Biochemist: The target is a DUF4387 domain-containing protein from Jannaschia.

Target sequence: MSELGQIVERIRSKNAGPFWITIDIFCNADGYERVVVIPTEVFAERLRASGLKRFDLPELNVVKISLPRPQIQGSARDRDMHGAALANVLTGMPVL

Starting binder: HLEEQKFKAKFSEEKHQDLLDLFGKYSKETTLEVKKRKWIFDFEHGSKIELIISDGIISVTMYSTKEMRPQFDSLAEEVKKILQ

A model of the two together, with the target as the first chain:
């Protein structure tokens, strides 16, 4: 059992307009094969996101996810709100 | 030209998380280079902040253009408070 952060190369997050965050999970080829098989609902549960969308980019070894920006509860004290916090949460996700 | 400001402190999870919250709130884009334990926070006009954890030390380097200097000076004051 590995954690996602032990498998992936980079995690990038950015605002996609005022209401969405996109997160790119950059892998090498071996890592991508392990990440791409993770069901979308596992990502959604890990990030506590409803409405999460997923795009697999095998030519780049990237799994891209897009989620609604967490609401007011995602203030400076809520570790699950900002893209940097969400990337950090993803690094601890268990992966088979 | 980019003006540079550097800060270092002994690592703690609290300081690390407080810096992530501070920079993540205002940055346009964040990249975590996982194996390097390096966070890059991109801002407008090419300004950026780099946070690196290495050998028990948190290192923060702020690179500011002229346009972002007032915001970066304000952030630097918050960084000093967090790292004290």
């Amino acid at each position: 059992m590995s954690e996602l952060g032990q498998i992936v190369e980079r995690i990038r997050s950015k605002n996609a307009g005022p209401f969405w965050i996109t997160i790119d999970i950059f892998c090498n080829a071996d890592g991508y094969e392990r990440v791409v098989v993770i069901p979308t609902e596992v990502f959604a549960e890990r990030l506590r996101a409803s409405g999460l969308k997923r795009f697999d980019l095998p030519e780049l070894n990237v799994v891209k996810i897009s989620l609604p920006r967490p609401q007011i509860q995602g203030s400076a004290r809520d570790r699950d709100m900002h893209g940097a916090a969400l990337a950090n949460v993803l690094t601890g996700m268990p992966v088979l | 030209h980019l003006e540079e400001q550097k800060f270092k402190a002994k690592f703690s999870e609290e300081k690390h998380q407080d810096l992530l919250d501070l920079f993540g709130k205002y940055s346009k884009e964040t990249t975590l280079e996982v194996k390097k334990r390096k966070w890059i926070f991109d801002f407008e006009h090419g300004s950026k902040i780099e946070l690196i954890i290495s050998d028990g030390i948190i290192s923060v380097t702020m690179y500011s253009t002229k346009e972002m200097r007032p915001q970066f000076d304000s952030l630097a004051e918050e960084v000093k408070k967090i790292l004290q």

Structural biologist: All the structures and binding effects here are predicted from computer models, not measured.

Biochemist: What do L20F and G24F do to the binder?

Structural biologist: Both sit in its first helix, where L20 grazes target A84 and N88, and G24 grazes target H82. The pair is expected to hurt badly. No reliable binding arrangement emerges, perhaps because two aromatic rings need more room than this face offers.

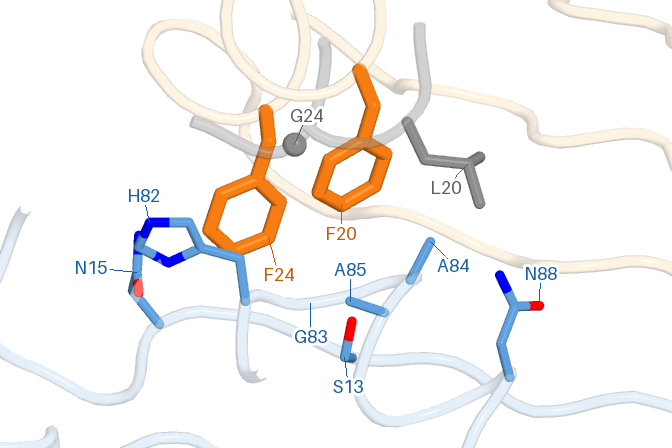
G24F and L20F near target H82, A84 and N88, with old side chains gray, new ones orange and target residues blue. In every panel, a dashed line is a polar contact in that particular model; the discussion ignores those that don't recur across predictions.

Biochemist: What about G24Q with V34K?

Structural biologist: G24 lies by target H82. Loop residue V34 rests against target G5 and I11 and makes a backbone hydrogen bond with E9. Predicted binding is far weaker, with no dependable placement. Glutamine may crowd the helix face, or lysine may suit valine's nonpolar site poorly.

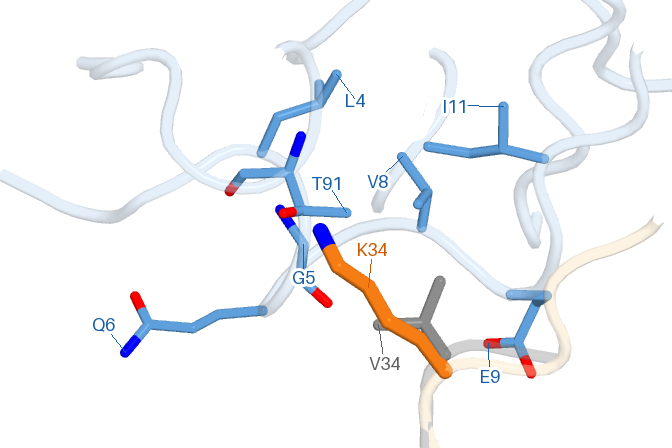
V34K laid onto the earlier pose, near target G5, E9 and I11.

Biochemist: And K28N with E33S?

Structural biologist: Both belong to the binder's second strand. K28 brushes target K14 and N15, while E33 lies against target R10. The modelled interaction gets much stronger, making this the working design. S33 hydrogen-bonds to the backbone of target E9, N28 stays peripheral, and binder L32 gains contact with target I11 and T91. Removing like charges near K14 and E9 may contribute, though the substitutions' effects cannot be separated.

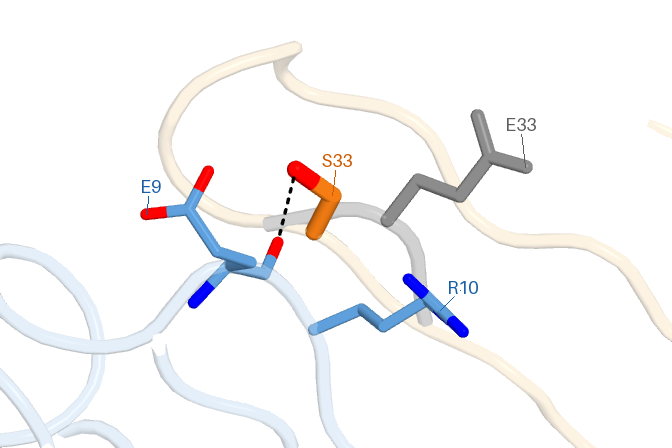
E33S beside target E9 and R10.

Biochemist: How do D21E and F41L fare?

Structural biologist: Helix residue D21 skims target R79, and F41, in the third strand, skims target A84. The substitutions are predicted to destabilize the complex, so neither stays. E21 finds no lasting partner, and L41 still only skims A84. Losing the ring might loosen the binder's core, but the contacts explain little.

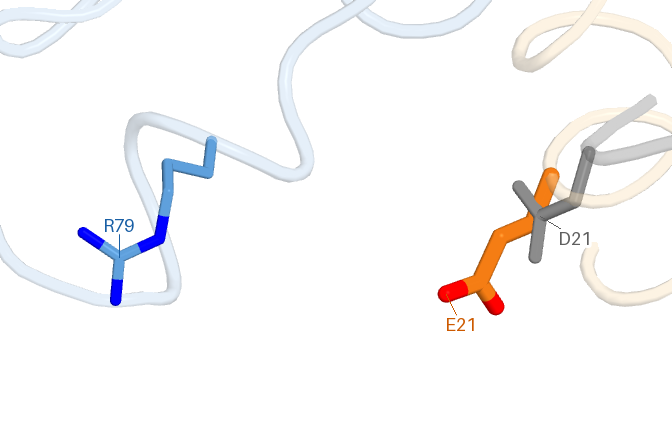
D21E near target R79.

Biochemist: What happens with E29R and L32Q?

Structural biologist: E29 lies against target R12 and K14, forming a salt bridge with R12. L32 pairs its backbone with target I11 and nestles among I11, A87 and T91. This design is predicted to bind far more weakly and has no convincing pose. It plausibly suffers from both charge repulsion and a polar group in a greasy site.

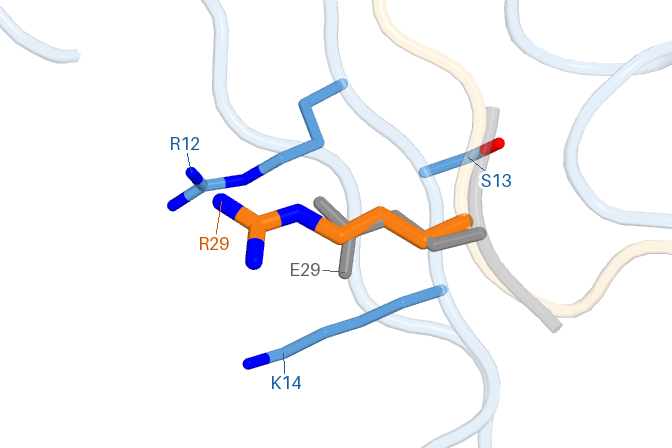
E29R laid onto the earlier pose, beside target R12 and K14.

Biochemist: Suppose E29R comes with V34P instead?

Structural biologist: That replaces the partner of target R12 and the valine touching target G5 and T91. It is expected to hurt. The binder docks differently, with R29 bridging to target D56 and bonding to the V36 backbone, though close to positive R54. P34 just reaches target E59. The reversed charge may disfavor the original site.

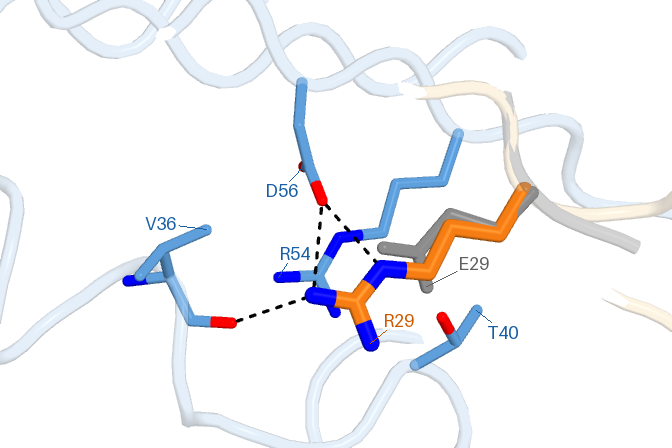
E29R near target V36, R54 and D56, with the old binder laid onto the new pose.

Biochemist: What about T30A and F41Y?

Structural biologist: Strand residue T30 pairs its backbone with target S13 and contacts A84, which binder F41 grazes. Together they are predicted to stabilize the complex, and both enter the working design. A30 and Y41 keep those contacts. Binder L32 gains target N88 but loses I11, K35 gains I7 and V8, and E29 loses its salt bridge. A smaller residue at 30 may let the strand settle differently, although tyrosine could also contribute.

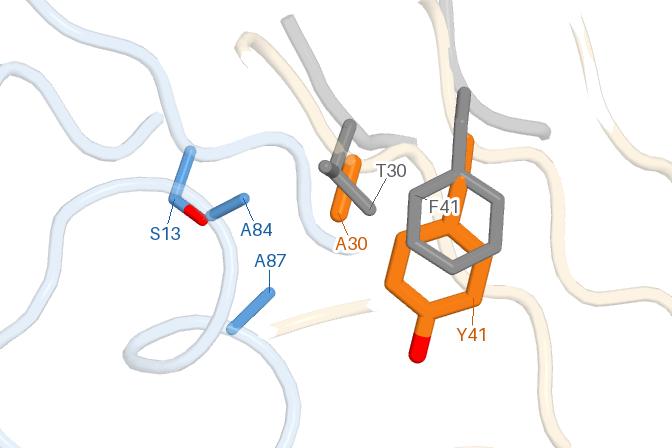
T30A and F41Y near target S13, A84 and A87.

Biochemist: And L32I with Y41W?

Structural biologist: L32 sits against target A87, N88 and T91, with Y41 at the edge of target A84. Predicted binding is essentially unchanged, so the working design stands. Both replacements keep their contacts, and binder N28 adds a backbone bond with target N15. These similar side chains seem to be tolerated.

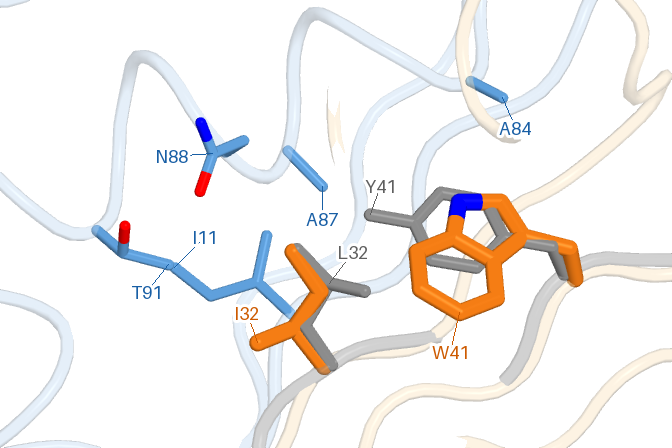
L32I and Y41W near target I11, A84, A87, N88 and T91.

Biochemist: What follows from G24L and A30M?

Structural biologist: G24 lightly touches target A84 and A85, and A30 rests on A84. The modelled interaction gets much weaker. Both new side chains press on A84, while binder K35 loses target I7 and V8, although E29 regains its salt bridge. Extra bulk probably pushes the binder out of position, consistent with the other enlargements at 24.

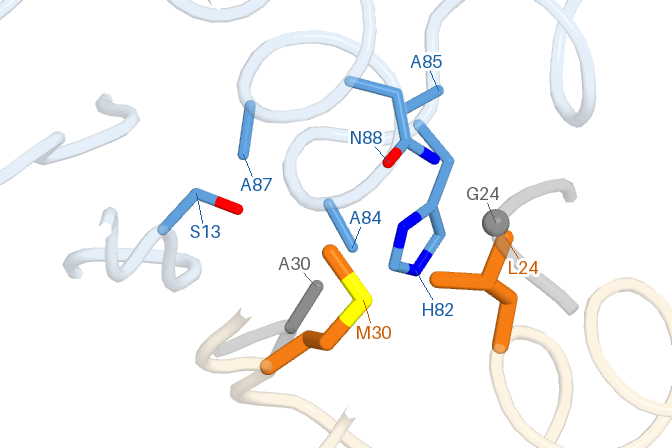
A30M and G24L around target S13, A84 and A85.

Biochemist: How about E29Y with T31I?

Structural biologist: E29 lies along target R12 and K14, while its strand neighbor T31 brushes target R10, I11 and R12. The pair is expected to hurt considerably. Y29 keeps both contacts, and I31 leans on R10 and R12. Losing the negative charge beside this basic patch is a plausible cause.

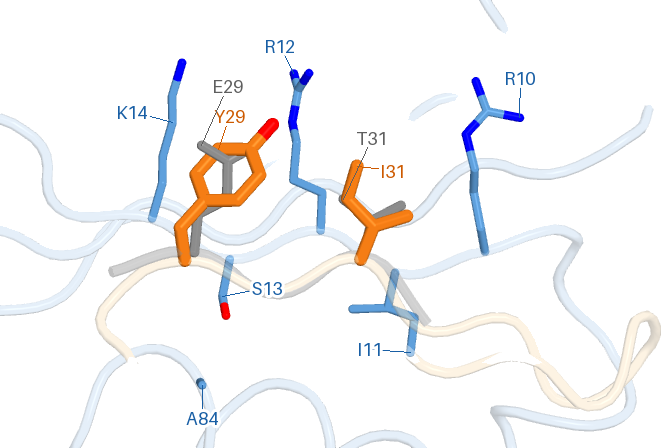
E29Y and T31I beside target R10, R12 and K14.

Biochemist: And S33L with K35R?

Structural biologist: S33 bonds to the backbone of target E9 and touches R10. Loop residue K35 bonds to the target I7 backbone, contacts V8 and forms a salt bridge with E9. This design is predicted to bind more weakly. L33 still touches R10 but lacks the hydroxyl for serine's bond, which may be the cost. R35 keeps the salt bridge while shifting its backbone partners to Q6 and V8.

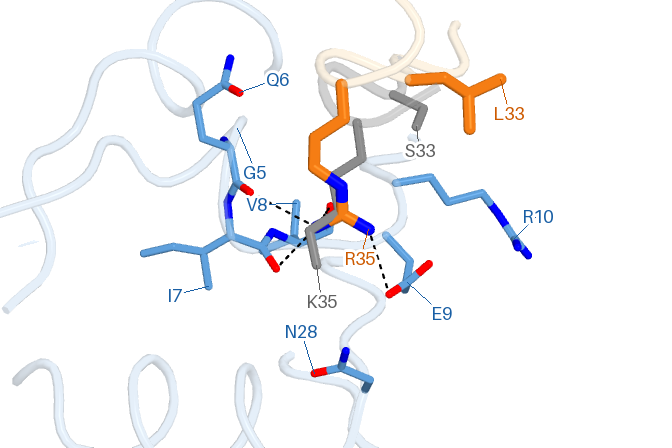
K35R and S33L along target Q6 through R10.

Biochemist: What do E29I and V34L do?

Structural biologist: E29 meets target R12 and K14, and V34 meets target G5 and T91. The change is predicted to destabilize the complex greatly. Those contacts survive and L34 adds target Q6, but binder K35 loses I7. Isoleucine offers the basic patch no charge, and the longer leucine may displace the loop.

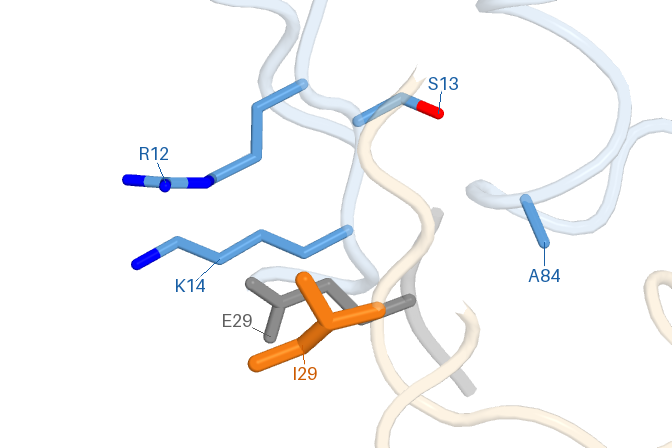
E29I beside target R12 and K14.

Biochemist: What if T31I comes with D42N?

Structural biologist: T31 has only light contact with target R10 through R12, and third-strand D42 has no regular partner. This is expected to help, and the working design takes both. I31 lies against R12, E29 regains its salt bridge there, and binder Q17 hydrogen-bonds to target N88. N42 stays off the interface. Isoleucine suits strands and may support arginine's hydrocarbon stem. That would point to E29Y for the earlier loss, though D42N could matter here.

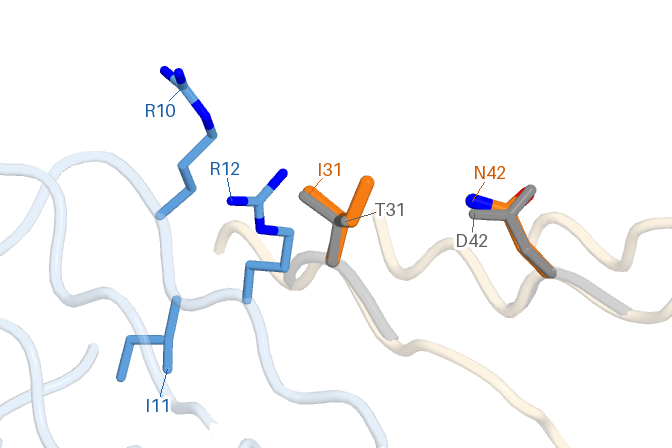
T31I and D42N, with target R10, I11 and R12.

Biochemist: How do L32F and V34P fare?

Structural biologist: L32 contacts target A87, N88 and T91, and V34 contacts target G5 and T91. Predicted binding weakens sharply. Both replacements lose T91, and binder S33 loses its bond to target E9, although Y41 settles against A84. The ring may be too large, and proline may distort the end of the strand.

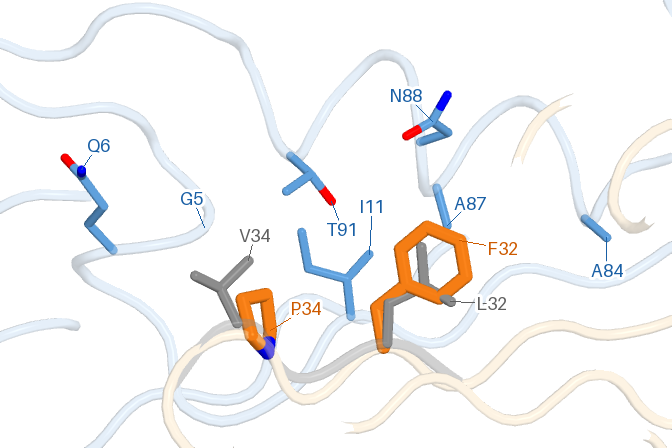
L32F and V34P near target G5, A87, N88 and T91.

Biochemist: What about Y26D and E29K?

Structural biologist: Helix residue Y26 has no consistent target contact, while E29 bridges to target R12. These are expected to hurt severely, and the binder finds no trustworthy placement. Lysine would face positive R12 and K14, and losing tyrosine might also disturb the binder's fold.

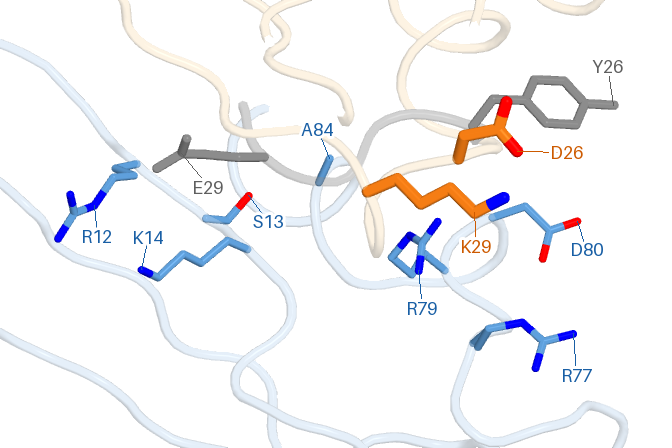
E29K and Y26D laid onto the earlier pose, with target R12, K14, R79 and D80.

Biochemist: And V34P with R37G?

Structural biologist: V34 rests on target G5 and T91, while third-strand R37 makes no lasting contact. The modelled interaction gets weaker. P34 keeps valine's partners, and the binder gains backbone bonds to target H82, A85 and N88. However, Q17 and L20 lose their earlier contacts with N88, and I31 loses R12, suggesting a less favorable seating.

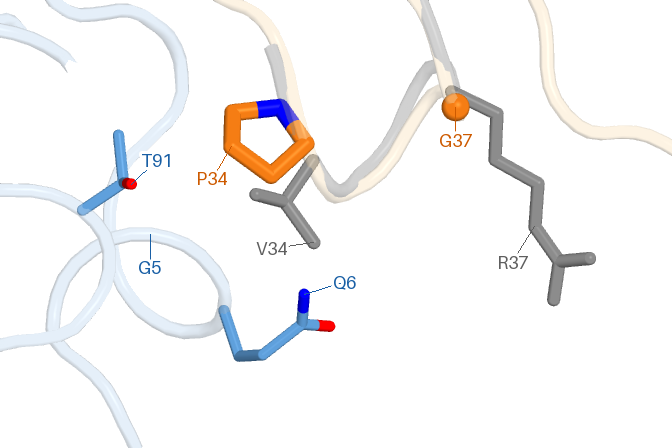
V34P and R37G, with target G5, Q6 and T91.

Biochemist: What happens when F23L accompanies V34P?

Structural biologist: Helix residue F23 has no steady partner on the target, and V34 touches G5 and T91. The design is predicted to bind much more weakly. P34 retains both contacts and binder K35 gains Q6, but the hydrogen bonds from Q17 and S33 disappear. Shrinking F23 may undermine the binder's core, compounding any strain from proline.

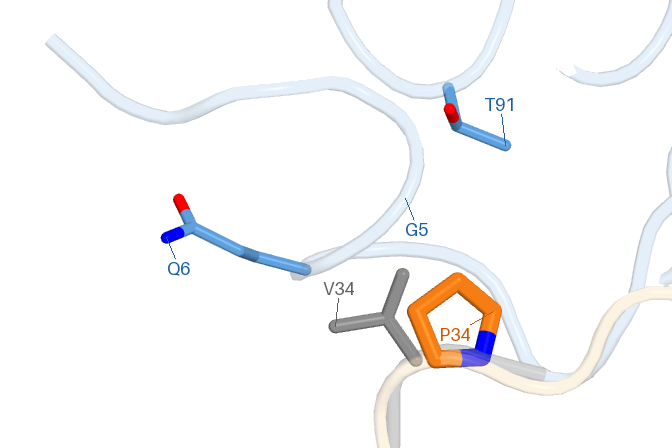
V34P near target G5, Q6 and T91.

Biochemist: And S27A with V34P?

Structural biologist: Loop residue S27 grazes target A84, with V34 again on G5 and T91. The pair is predicted to destabilize the complex. A27 still grazes A84, but P34 loses T91. The helix gains backbone bonds to target A85 and N88, while Q17 and S33 lose their hydrogen bonds. Proline accompanies a loss every time it appears, making it the likelier cause, though it never appears alone.

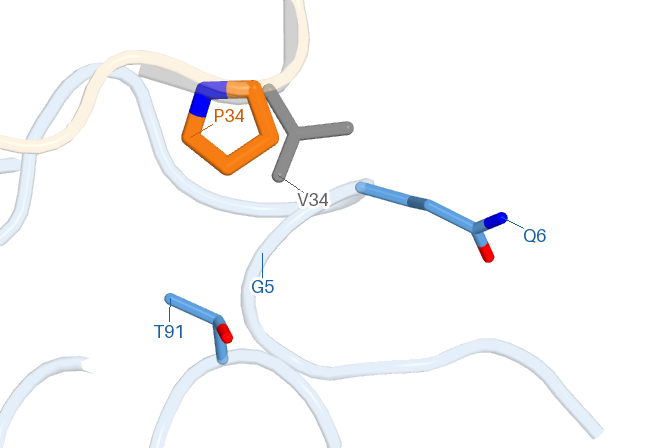
V34P beside target G5, Q6 and T91.

Biochemist: Which design is best overall?

Structural biologist: The one carrying K28N, T30A, T31I, E33S, F41Y and D42N. It has a confidently modelled interface and is predicted to bind far more tightly than the starting binder.

Final sequence: HLEEQKFKAKFSEEKHQDLLDLFGKYSNEAILSVKKRKWIYNFEHGSKIELIISDGIISVTMYSTKEMRPQFDSLAEEVKKILQ

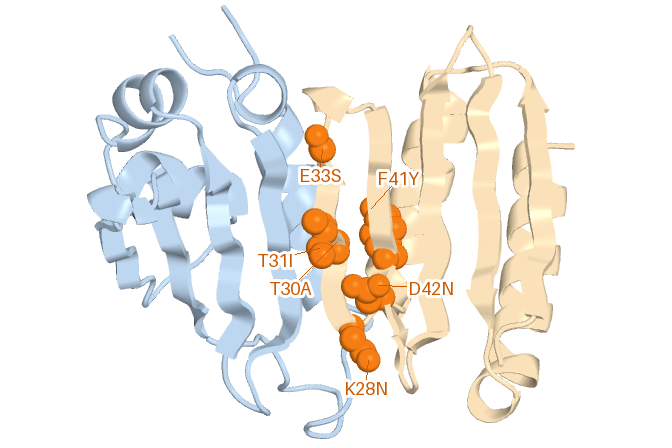
The final complex, with the target pale blue, the binder pale orange and side chains that differ from the start as orange spheres.

Biochemist: So what does this target want from a binder?

Structural biologist: The predictions favor a strand that pairs with the target's, through backbone bonds from binder positions 30 and 32 to target S13 and I11. Toward the target's helix, they favor alanine at 30 against A84, leucine or isoleucine at 32 against A87, N88 and T91, and valine at 34 against G5 and T91. On the other face, they favor glutamate at 29 by R12 and K14, isoleucine at 31 against R12, and serine at 33 bonding to the E9 backbone. Binder K35 bridges to E9, while Q17 and L20 engage target N88.

They disfavor losing the acid at 29, adding bulk at 24 or 30, putting a polar or aromatic residue at 32, and replacing valine at 34. Since the substitutions all come in pairs, each single-position preference remains an inference.